Nanobody variants against a Photobacterium HEAT repeat protein

Target, a HEAT repeat domain-containing protein from Photobacterium: MESKQAVSLMQTLLVNLLQQRQWSAAAPIAKWLSVNGDEAACALCPQIYNHLSLFDEALQALAMVPINMRRQPVVRRAEAVTLFELGYPQLAKEVLLSAVSGDYRELAA

Starting binder, a nanobody (VHH): QLQLVESGGGLVQAGGSMRLSCAASRNIYPYEVGWHRQAPGKQRELVAKILVGSTYYADSVKGRFTISRDNTKNTVYLQMNSLKVEDTAVYYCAASLFSYGEEYWGQGTQVTVSS

Backbone model:
């Protein structure tokens, strides 16, 4: 359908913009993809906003990341950067330590 | 460690109003904070949630409950209006950062709505 073609084109554009480190141009594309159900783009939004020093927006974007993707390294590192830049360095440390140390629920499974 | 303490529960007549408070031991701004409830014999359910720039409400409470946050007091509120008997439950405050593995919960506060 036409919406699937638009999503595919925007995904290609986003990849190209990220490879060129064009954060300002990437942000609206990643946000549009997120609203249209692209979970991978949603997971990238916090990092993109961090590069723009838009840390409140990064925190809001973190809240929109699907639960099944929140443990991914790109999301955890983005959360840590966002927290550090917002003035919560101890929370940033806790986030990074939880990502490195074994989650007992993962070990038990 | 984040500690959460709920207060404001009690007995109220149907149609009445009540405000619950969730006081946090540190700055609450970066946390996703929610109110949950558990009625006797039922599973705990999310009632309302607040995060940066947005709120969520369960359908059963939309238009009657309002969640809000006062960052200067590190407190999240649940304003409950037009209370119904089916709103009777233990209400819990919960908070988390966005990486899973750790949620912080209060001890709960009882809300009893009489007909």
């Amino acid at each position: 359908m036409e919406s699937k073609q638009a999503v595919s084109l925007m995904q290609t554009l986003l990849v190209n913009l990220l490879q060129q480190r064009q954060w300002s141009a990437a942000a609206p594309i990643a946000k549009w993809l997120s609203v249209n159900g692209d979970e991978a783009a949603c997971a990238l939004c916090p990092q993109i906003y961090n590069h723009l020093s838009l840390f409140d927006e990064a925190l809001q974007a973190l809240a929109m990341v699907p639960i099944n993707m929140r443990r991914q390294p790109v999301v955890r590192r983005a959360e840590a950067v966002t927290l550090f830049e917002l003035g919560y360095p101890q929370l940033a440390k806790e986030v990074l330590l939880s990502a490195v140390s074994g989650d007992y629920r993962e070990l038990a499974a | 460690q984040l500690q959460l303490v709920e207060s404001g529960g009690g007995l109220v007549q149907a149609g009445g109003s009540m405000r619950l408070s969730c006081a946090a031991s540190r700055n609450i701004y970066p946390y996703e904070v929610g109110w949950h409830r558990q009625a006797p014999g039922k599973q705990r359910e999310l009632v309302a949630k607040i995060l940066v720039g947005s709120t969520y409400y369960a359908d059963s409470v939309k238009g009657r409950f309002t969640i809000s946050r006062d960052n200067t007091k590190n407190t999240v509120y649940l304003q409950m209006n037009s209370l119904k008997v089916e709103d009777t439950a233990v209400y819990y405050c919960a908070a988390s950062l966005f990486s899973y593995g750790e949620e912080y919960w209060g001890q709960g506060t009882q809300v009893t709505v009489s007909s």

The site is mostly helical. It combines hydrophobic target residues, including L59, L62, A63, L83, L91 and the loop residue Y88, with the charged D56, R70, R76, E79 and E94. In the starting design, the binder's CDR1 reaches from D56 to Y88 and E94, CDR2 rests on L59 and Q60, and CDR3 lies against L62, R70, E79 and L91.

All structures and outcomes here are computed, and statements about binding describe predicted interface quality with no experiment behind them. Residues are numbered sequentially along each chain, without an antibody numbering scheme. Every change is on the binder, and each variant is made from and compared with the baseline, the best design so far.

Variant 1. The Y29V, L51F variant is predicted to bind worse than the starting design. In CDR1, Y29 hydrogen bonds to target D56 and lies against L59, while L51 in CDR2 only grazes target A63. The variant has no reliable pose. Valine cannot supply the tyrosine's hydroxyl or reach, which may matter, but the changes are not separated here. Neither is kept.

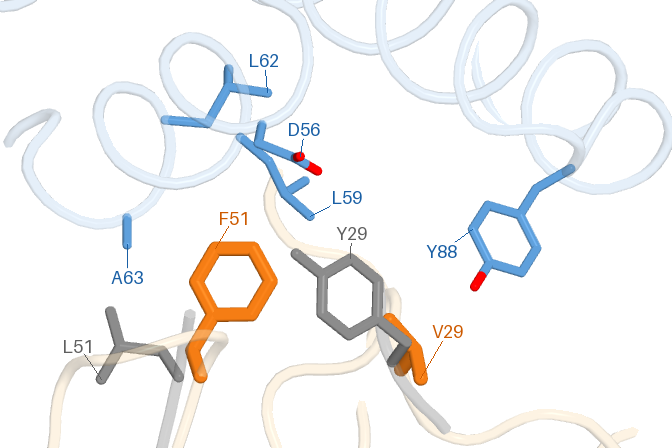
Y29V and L51F near target D56, L59 and A63, with old side chains in gray, new ones in orange and target residues in blue. Here and below, any dashes link polar atoms that lie close in one sampled model; the discussion ignores those that don't recur across predictions.

Variant 2. With Y31A, F98Y and S99T on the binder, predicted affinity falls sharply relative to the baseline. Y31 in CDR1 covers target L91. In CDR3, F98 sits among target L59, L62, A63, R70 and E79, and S99 hydrogen bonds to E79. The variant cannot be placed with confidence, so lost hydrophobic cover and crowding near E79 are only possible causes. The baseline stays.

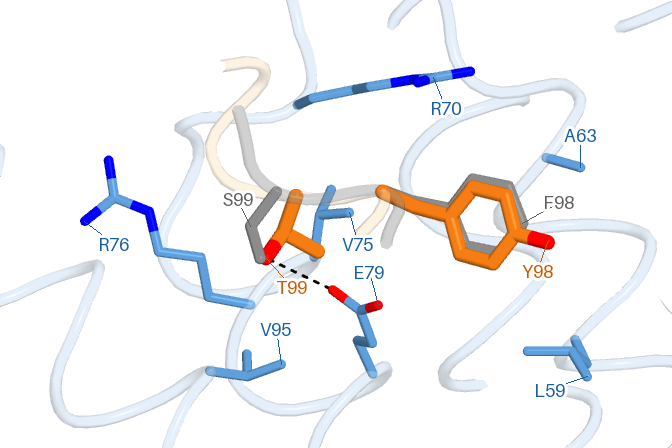
F98Y and S99T among target L59, A63, R70, R76 and E79.

Variant 3. The predicted effect of E102K on binding, judged against the baseline, is an improvement. This CDR3 position has no lasting contact with the target as either glutamate or lysine, so the contacts do not explain the gain. Reversing the charge might alter longer-range electrostatics or the loop's shape. E102K is carried into the new baseline.

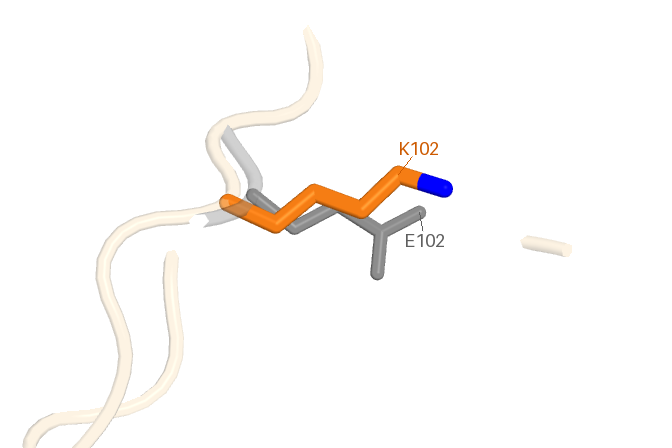
E102K, with no target residue near enough to be drawn.

Variant 4. The R26G, Y29N, S99Y variant is expected to bind far worse. In the baseline, R26 in CDR1 forms a salt bridge with target E94, Y29 meets target D56 and L59, and S99 tucks against target R76 while bonding to E79. Glycine removes the charge, asparagine removes the ring, and tyrosine needs much more room than serine. With no dependable pose, the loss cannot be traced to one change, and all are dropped.

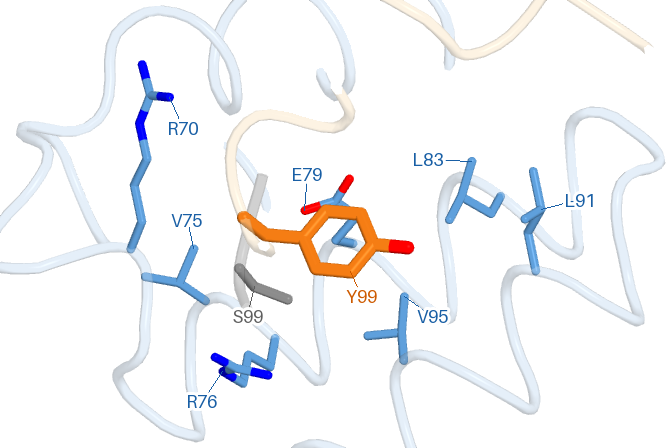
S99Y beside target R70, V75, R76 and E79.

Variant 5. With F98L on the binder, modelled affinity decreases relative to the baseline. Leucine keeps the backbone hydrogen bond to target E79 and still touches L62 and A63, but it gives up the ring's packing against L59, R70 and E79. Binder L97 gains contact with target L91, apparently too little to compensate. Leucine's particular shape may be a poorer fit here, and the change is not kept.

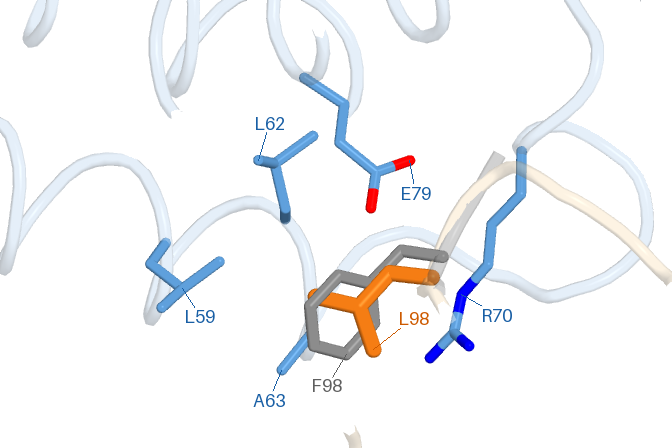
F98L among target L59, L62, A63, R70 and E79.

Variant 6. The computed effect of R26K, F98Y and S99Y on binding is a large reduction. Lysine retains the positive charge that R26 presents to target E94. The tyrosines are more drastic, adding a hydroxyl where F98 meets target L62 and A63, and a whole ring where S99 meets target R76 and E79. Crowding is plausible, though no trustworthy pose confirms it. The baseline is unchanged.

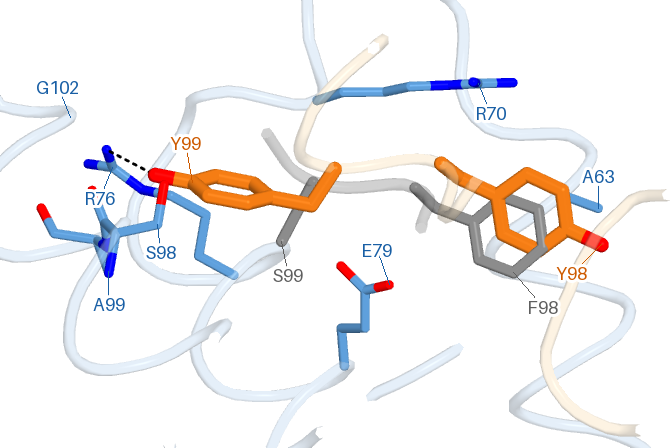
F98Y and S99Y with target A63, R70, R76 and E79.

Variant 7. The F98N variant is predicted to bind far worse. The phenylalanine lies against the nonpolar side chains of target L59, L62 and A63, and with asparagine the model finds no convincing arrangement. Burying an amide costs its hydrogen bonds to water, which a hydrophobic patch cannot repay. This single change suggests that position 98 needs a nonpolar side chain. It is discarded.

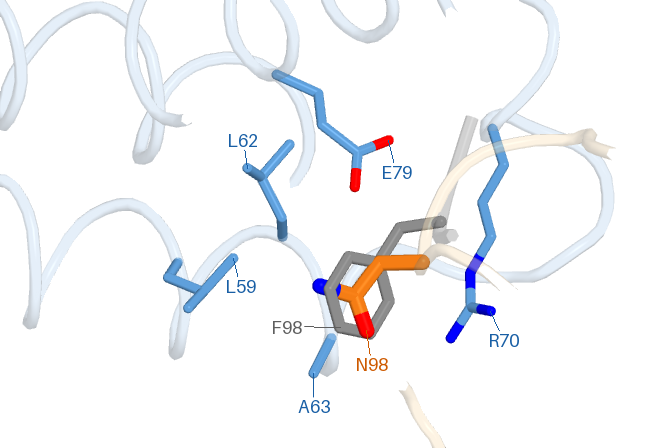
F98N with target L59, L62, A63, R70 and E79.

Variant 8. With V52A on the binder, predicted affinity drops far below the baseline. Alanine still touches target L59 and Q60, as valine does, and adds a backbone hydrogen bond to Q60. Nearby, target L59 gains contact with binder L51 and loses it with binder F98. The smaller side chain may shift the packing unfavorably in this background, but the contacts do not account for so large a loss. V52 stays in the baseline.

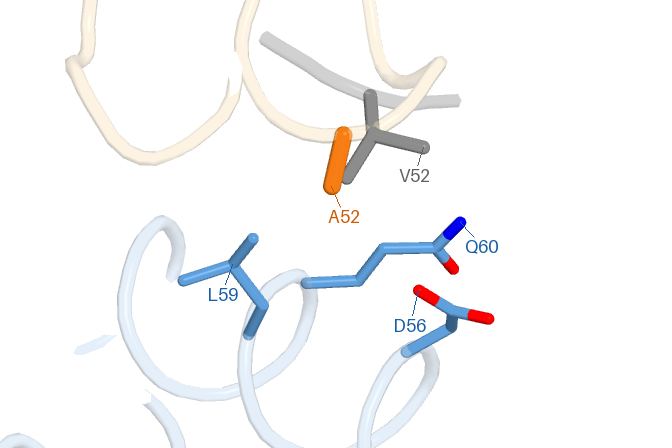
V52A next to target D56, L59 and Q60.

Variant 9. The modelled effect of P30L and S99Q on binding is a large reduction. P30 in CDR1 nestles against target L83, Y88 and L91, and S99 bonds to target E79. Leucine removes proline's restraint on the backbone, while glutamine lengthens a side chain already touching target R76. Either could disturb the fit, and the variant's pose is uncertain. Neither is carried forward.

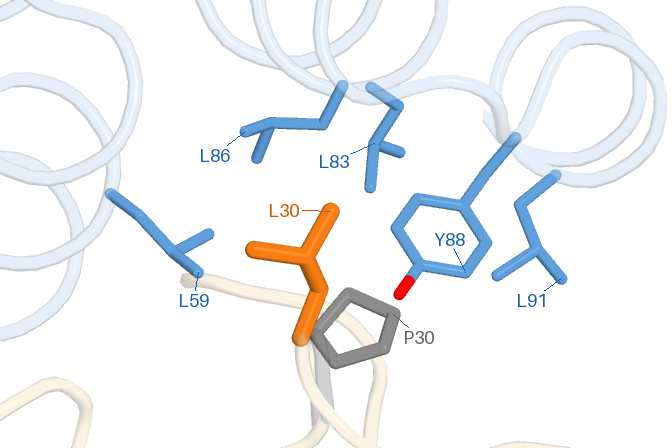
P30L, laid onto the baseline's pose, near target L83, L86, Y88 and L91.

Variant 10. The S99L variant is expected to bind far worse. Serine fits against target R76 and hydrogen bonds to E79 through its backbone and side chain, whereas the leucine variant has no reliable pose. A likely reading is that a bulky side chain keeps the CDR3 backbone away from E79, which also fits the variants carrying threonine, tyrosine or glutamine here. S99 is retained.

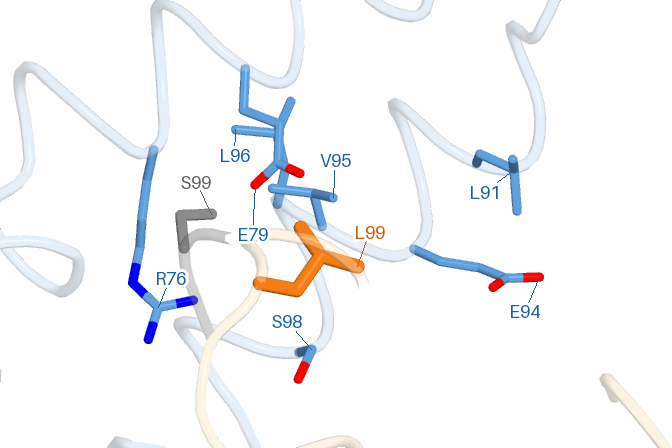
S99L, laid onto the baseline's pose, near target R76, E79, L91 and V95.

Variant 11. With L51F alone, computed affinity decreases relative to the baseline. Leucine touches target A63, and phenylalanine extends to L59 as well. Binder F98, however, loses target L59 and picks up V65. The rings may compete for the same patch, so that added contact in CDR2 comes at the expense of CDR3. The baseline keeps L51.

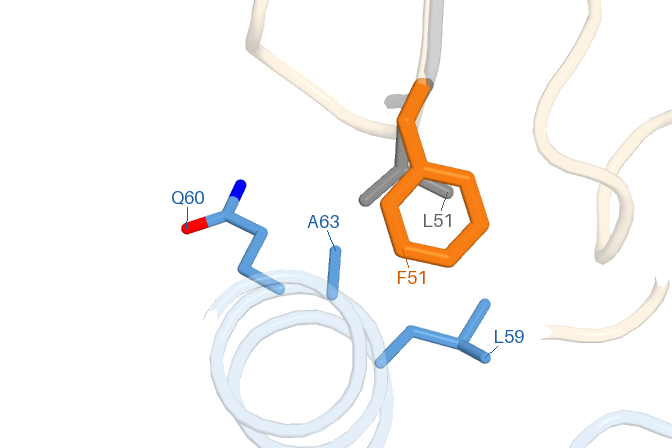
L51F beside target L59, Q60 and A63.

Variant 12. The predicted effect of E32D, F98N and Y100W on binding is a large reduction. In the baseline, E32 in CDR1 just brushes target R70, F98 occupies the patch around target L62, and Y100 in CDR3 leans on target S98. The variant cannot be confidently positioned. F98N causes a large predicted loss by itself, so little can be inferred about its companions. None is kept.

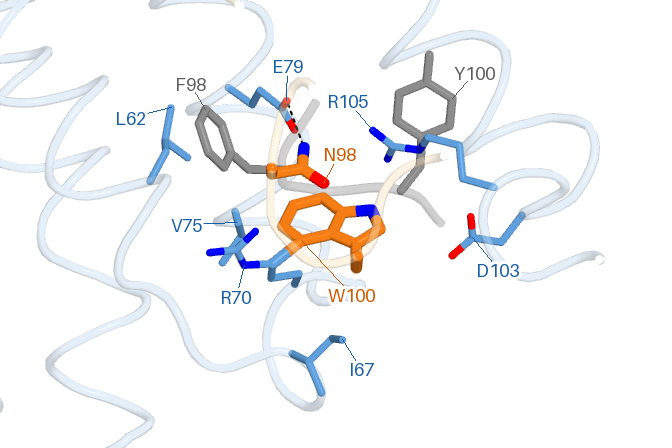
F98N and Y100W with target L62, R70, V75, E79 and D103.

Variant 13. The S54A, F98L variant is predicted to bind worse. Position 54 in CDR2 makes no persistent contact before or after. L98 again holds target L62, A63 and the backbone bond to E79 while losing the ring's other packing, and the salt bridge from binder R26 to target E94 disappears. The result resembles F98L alone, with no sign that S54A compensates. The baseline stays.

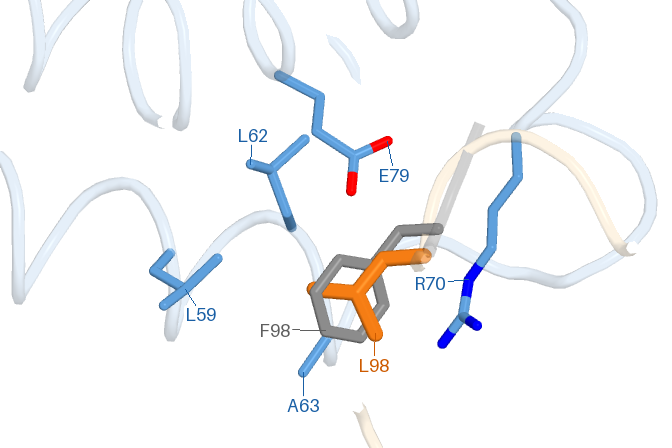
F98L against target L59, L62, A63, R70 and E79.

Variant 14. With G53K and F98V on the binder, predicted affinity rises far above the baseline. K53 in CDR2 only grazes target Q60, as glycine does. V98 touches target L62 and R70 and keeps the backbone bond to E79. Binder L51 now reaches target L59, and binder L97 reaches target L83, although the R26 salt bridge is lost and binder K49 comes close to the like-charged target R70. Compact valine may let its neighbors settle closer, but neither change is tested alone. Both enter the baseline.

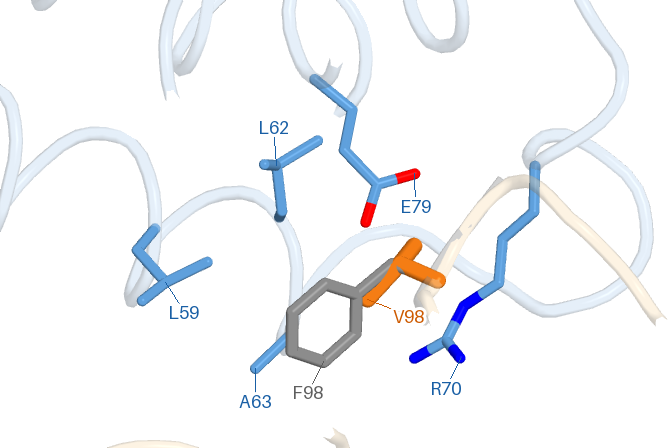
F98V among target L59, L62, A63, R70 and E79.

Variant 15. The computed effect of N27S and S99A on binding is roughly neutral. S27 in CDR1 preserves the asparagine's hydrogen bond and packing with target Y88. A99 loses the side-chain bond to target E79, but keeps the backbone bonds to R76 and E79 and adds contact with V75. This suggests that small size matters more than the hydroxyl at position 99. The baseline is unchanged.

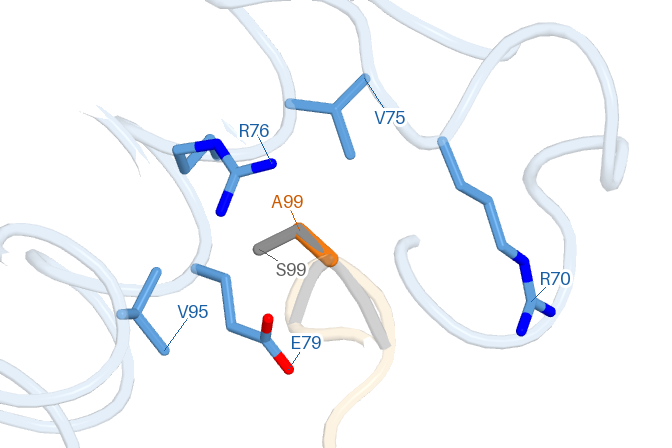
S99A beside target V75, R76 and E79.

Variant 16. The E103V variant is expected to bind about as well as the baseline. Neither glutamate nor valine at this CDR3 position has a stable contact with the target, which is consistent with the loss of charge making little difference. The change is not adopted.

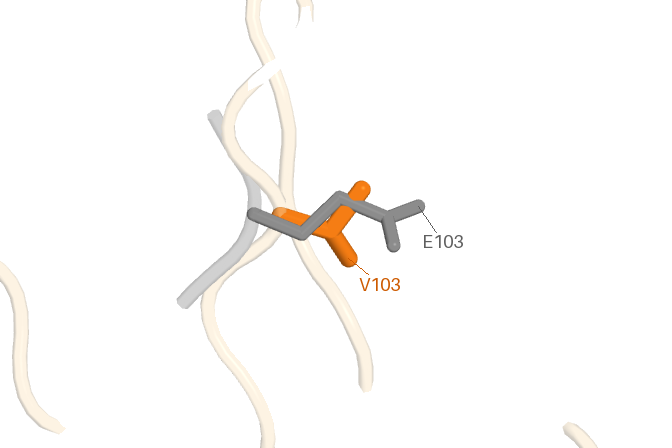
E103V, with no target residue close enough to show.

Variant 17. With V52A, K53E and Y100S on the binder, modelled affinity increases relative to the baseline. A52 keeps the contacts with target L59 and Q60, and E53 gains a backbone hydrogen bond to Q60. S100 only skims target E79 and S98, where tyrosine rests on S98. Target E94 gains packing from binder L97 and a hydrogen bond from binder Y104. V52A alone is strongly unfavorable in variant 8, so its effect appears to depend on the surrounding residues. No single change can be credited, and all three are carried forward.

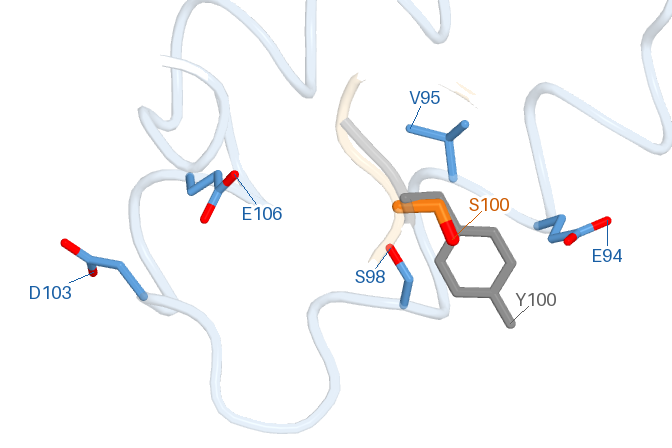
Y100S near target E94, V95 and S98.

The best design overall is variant 17: QLQLVESGGGLVQAGGSMRLSCAASRNIYPYEVGWHRQAPGKQRELVAKILAESTYYADSVKGRFTISRDNTKNTVYLQMNSLKVEDTAVYYCAASLVSSGKEYWGQGTQVTVSS

It differs from the start by V52A, G53E, F98V, Y100S and E102K. It is predicted to bind far better than the start, and its interface is modelled with confidence.

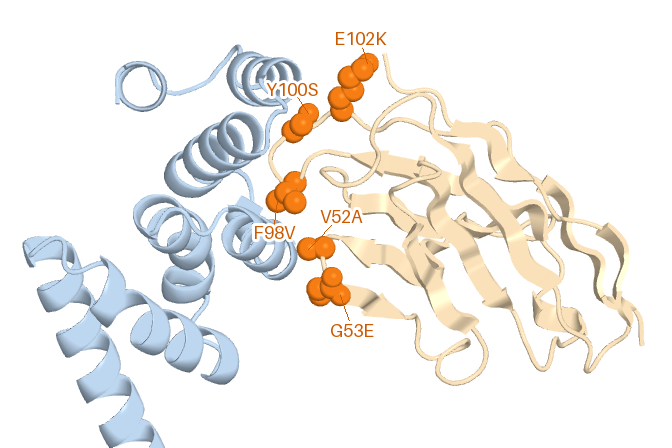
The whole final complex, with the target in pale blue, the binder in pale orange and side chains that differ from the start as orange spheres.

Against this target, the predictions favor a CDR3 whose backbone hydrogen bonds to target E79 and R76. Binder position 98 suits a nonpolar side chain facing target L62 and R70: valine, introduced alongside G53K, appears in the best designs, while leucine fares worse than phenylalanine and asparagine far worse. Position 99 suits serine or alanine, and every variant with something larger there fares far worse. Next to them, binder L97 supplies hydrophobic cover for target L83, L91 and V95.

In CDR1, the favored designs keep Y29 on target D56 and L59, P30 and Y31 on the patch formed by target Y88 and L91, and a small polar residue at position 27. In CDR2, they keep leucine at 51 and a small nonpolar residue at 52, and the best adds backbone bonds to target Q60. Lysine is favored over glutamate at 102, despite making no steady contact. The predictions argue against bulk at 99, a polar side chain at 98, phenylalanine at 51 alongside F98, and trimming position 52 without regard to its neighbors.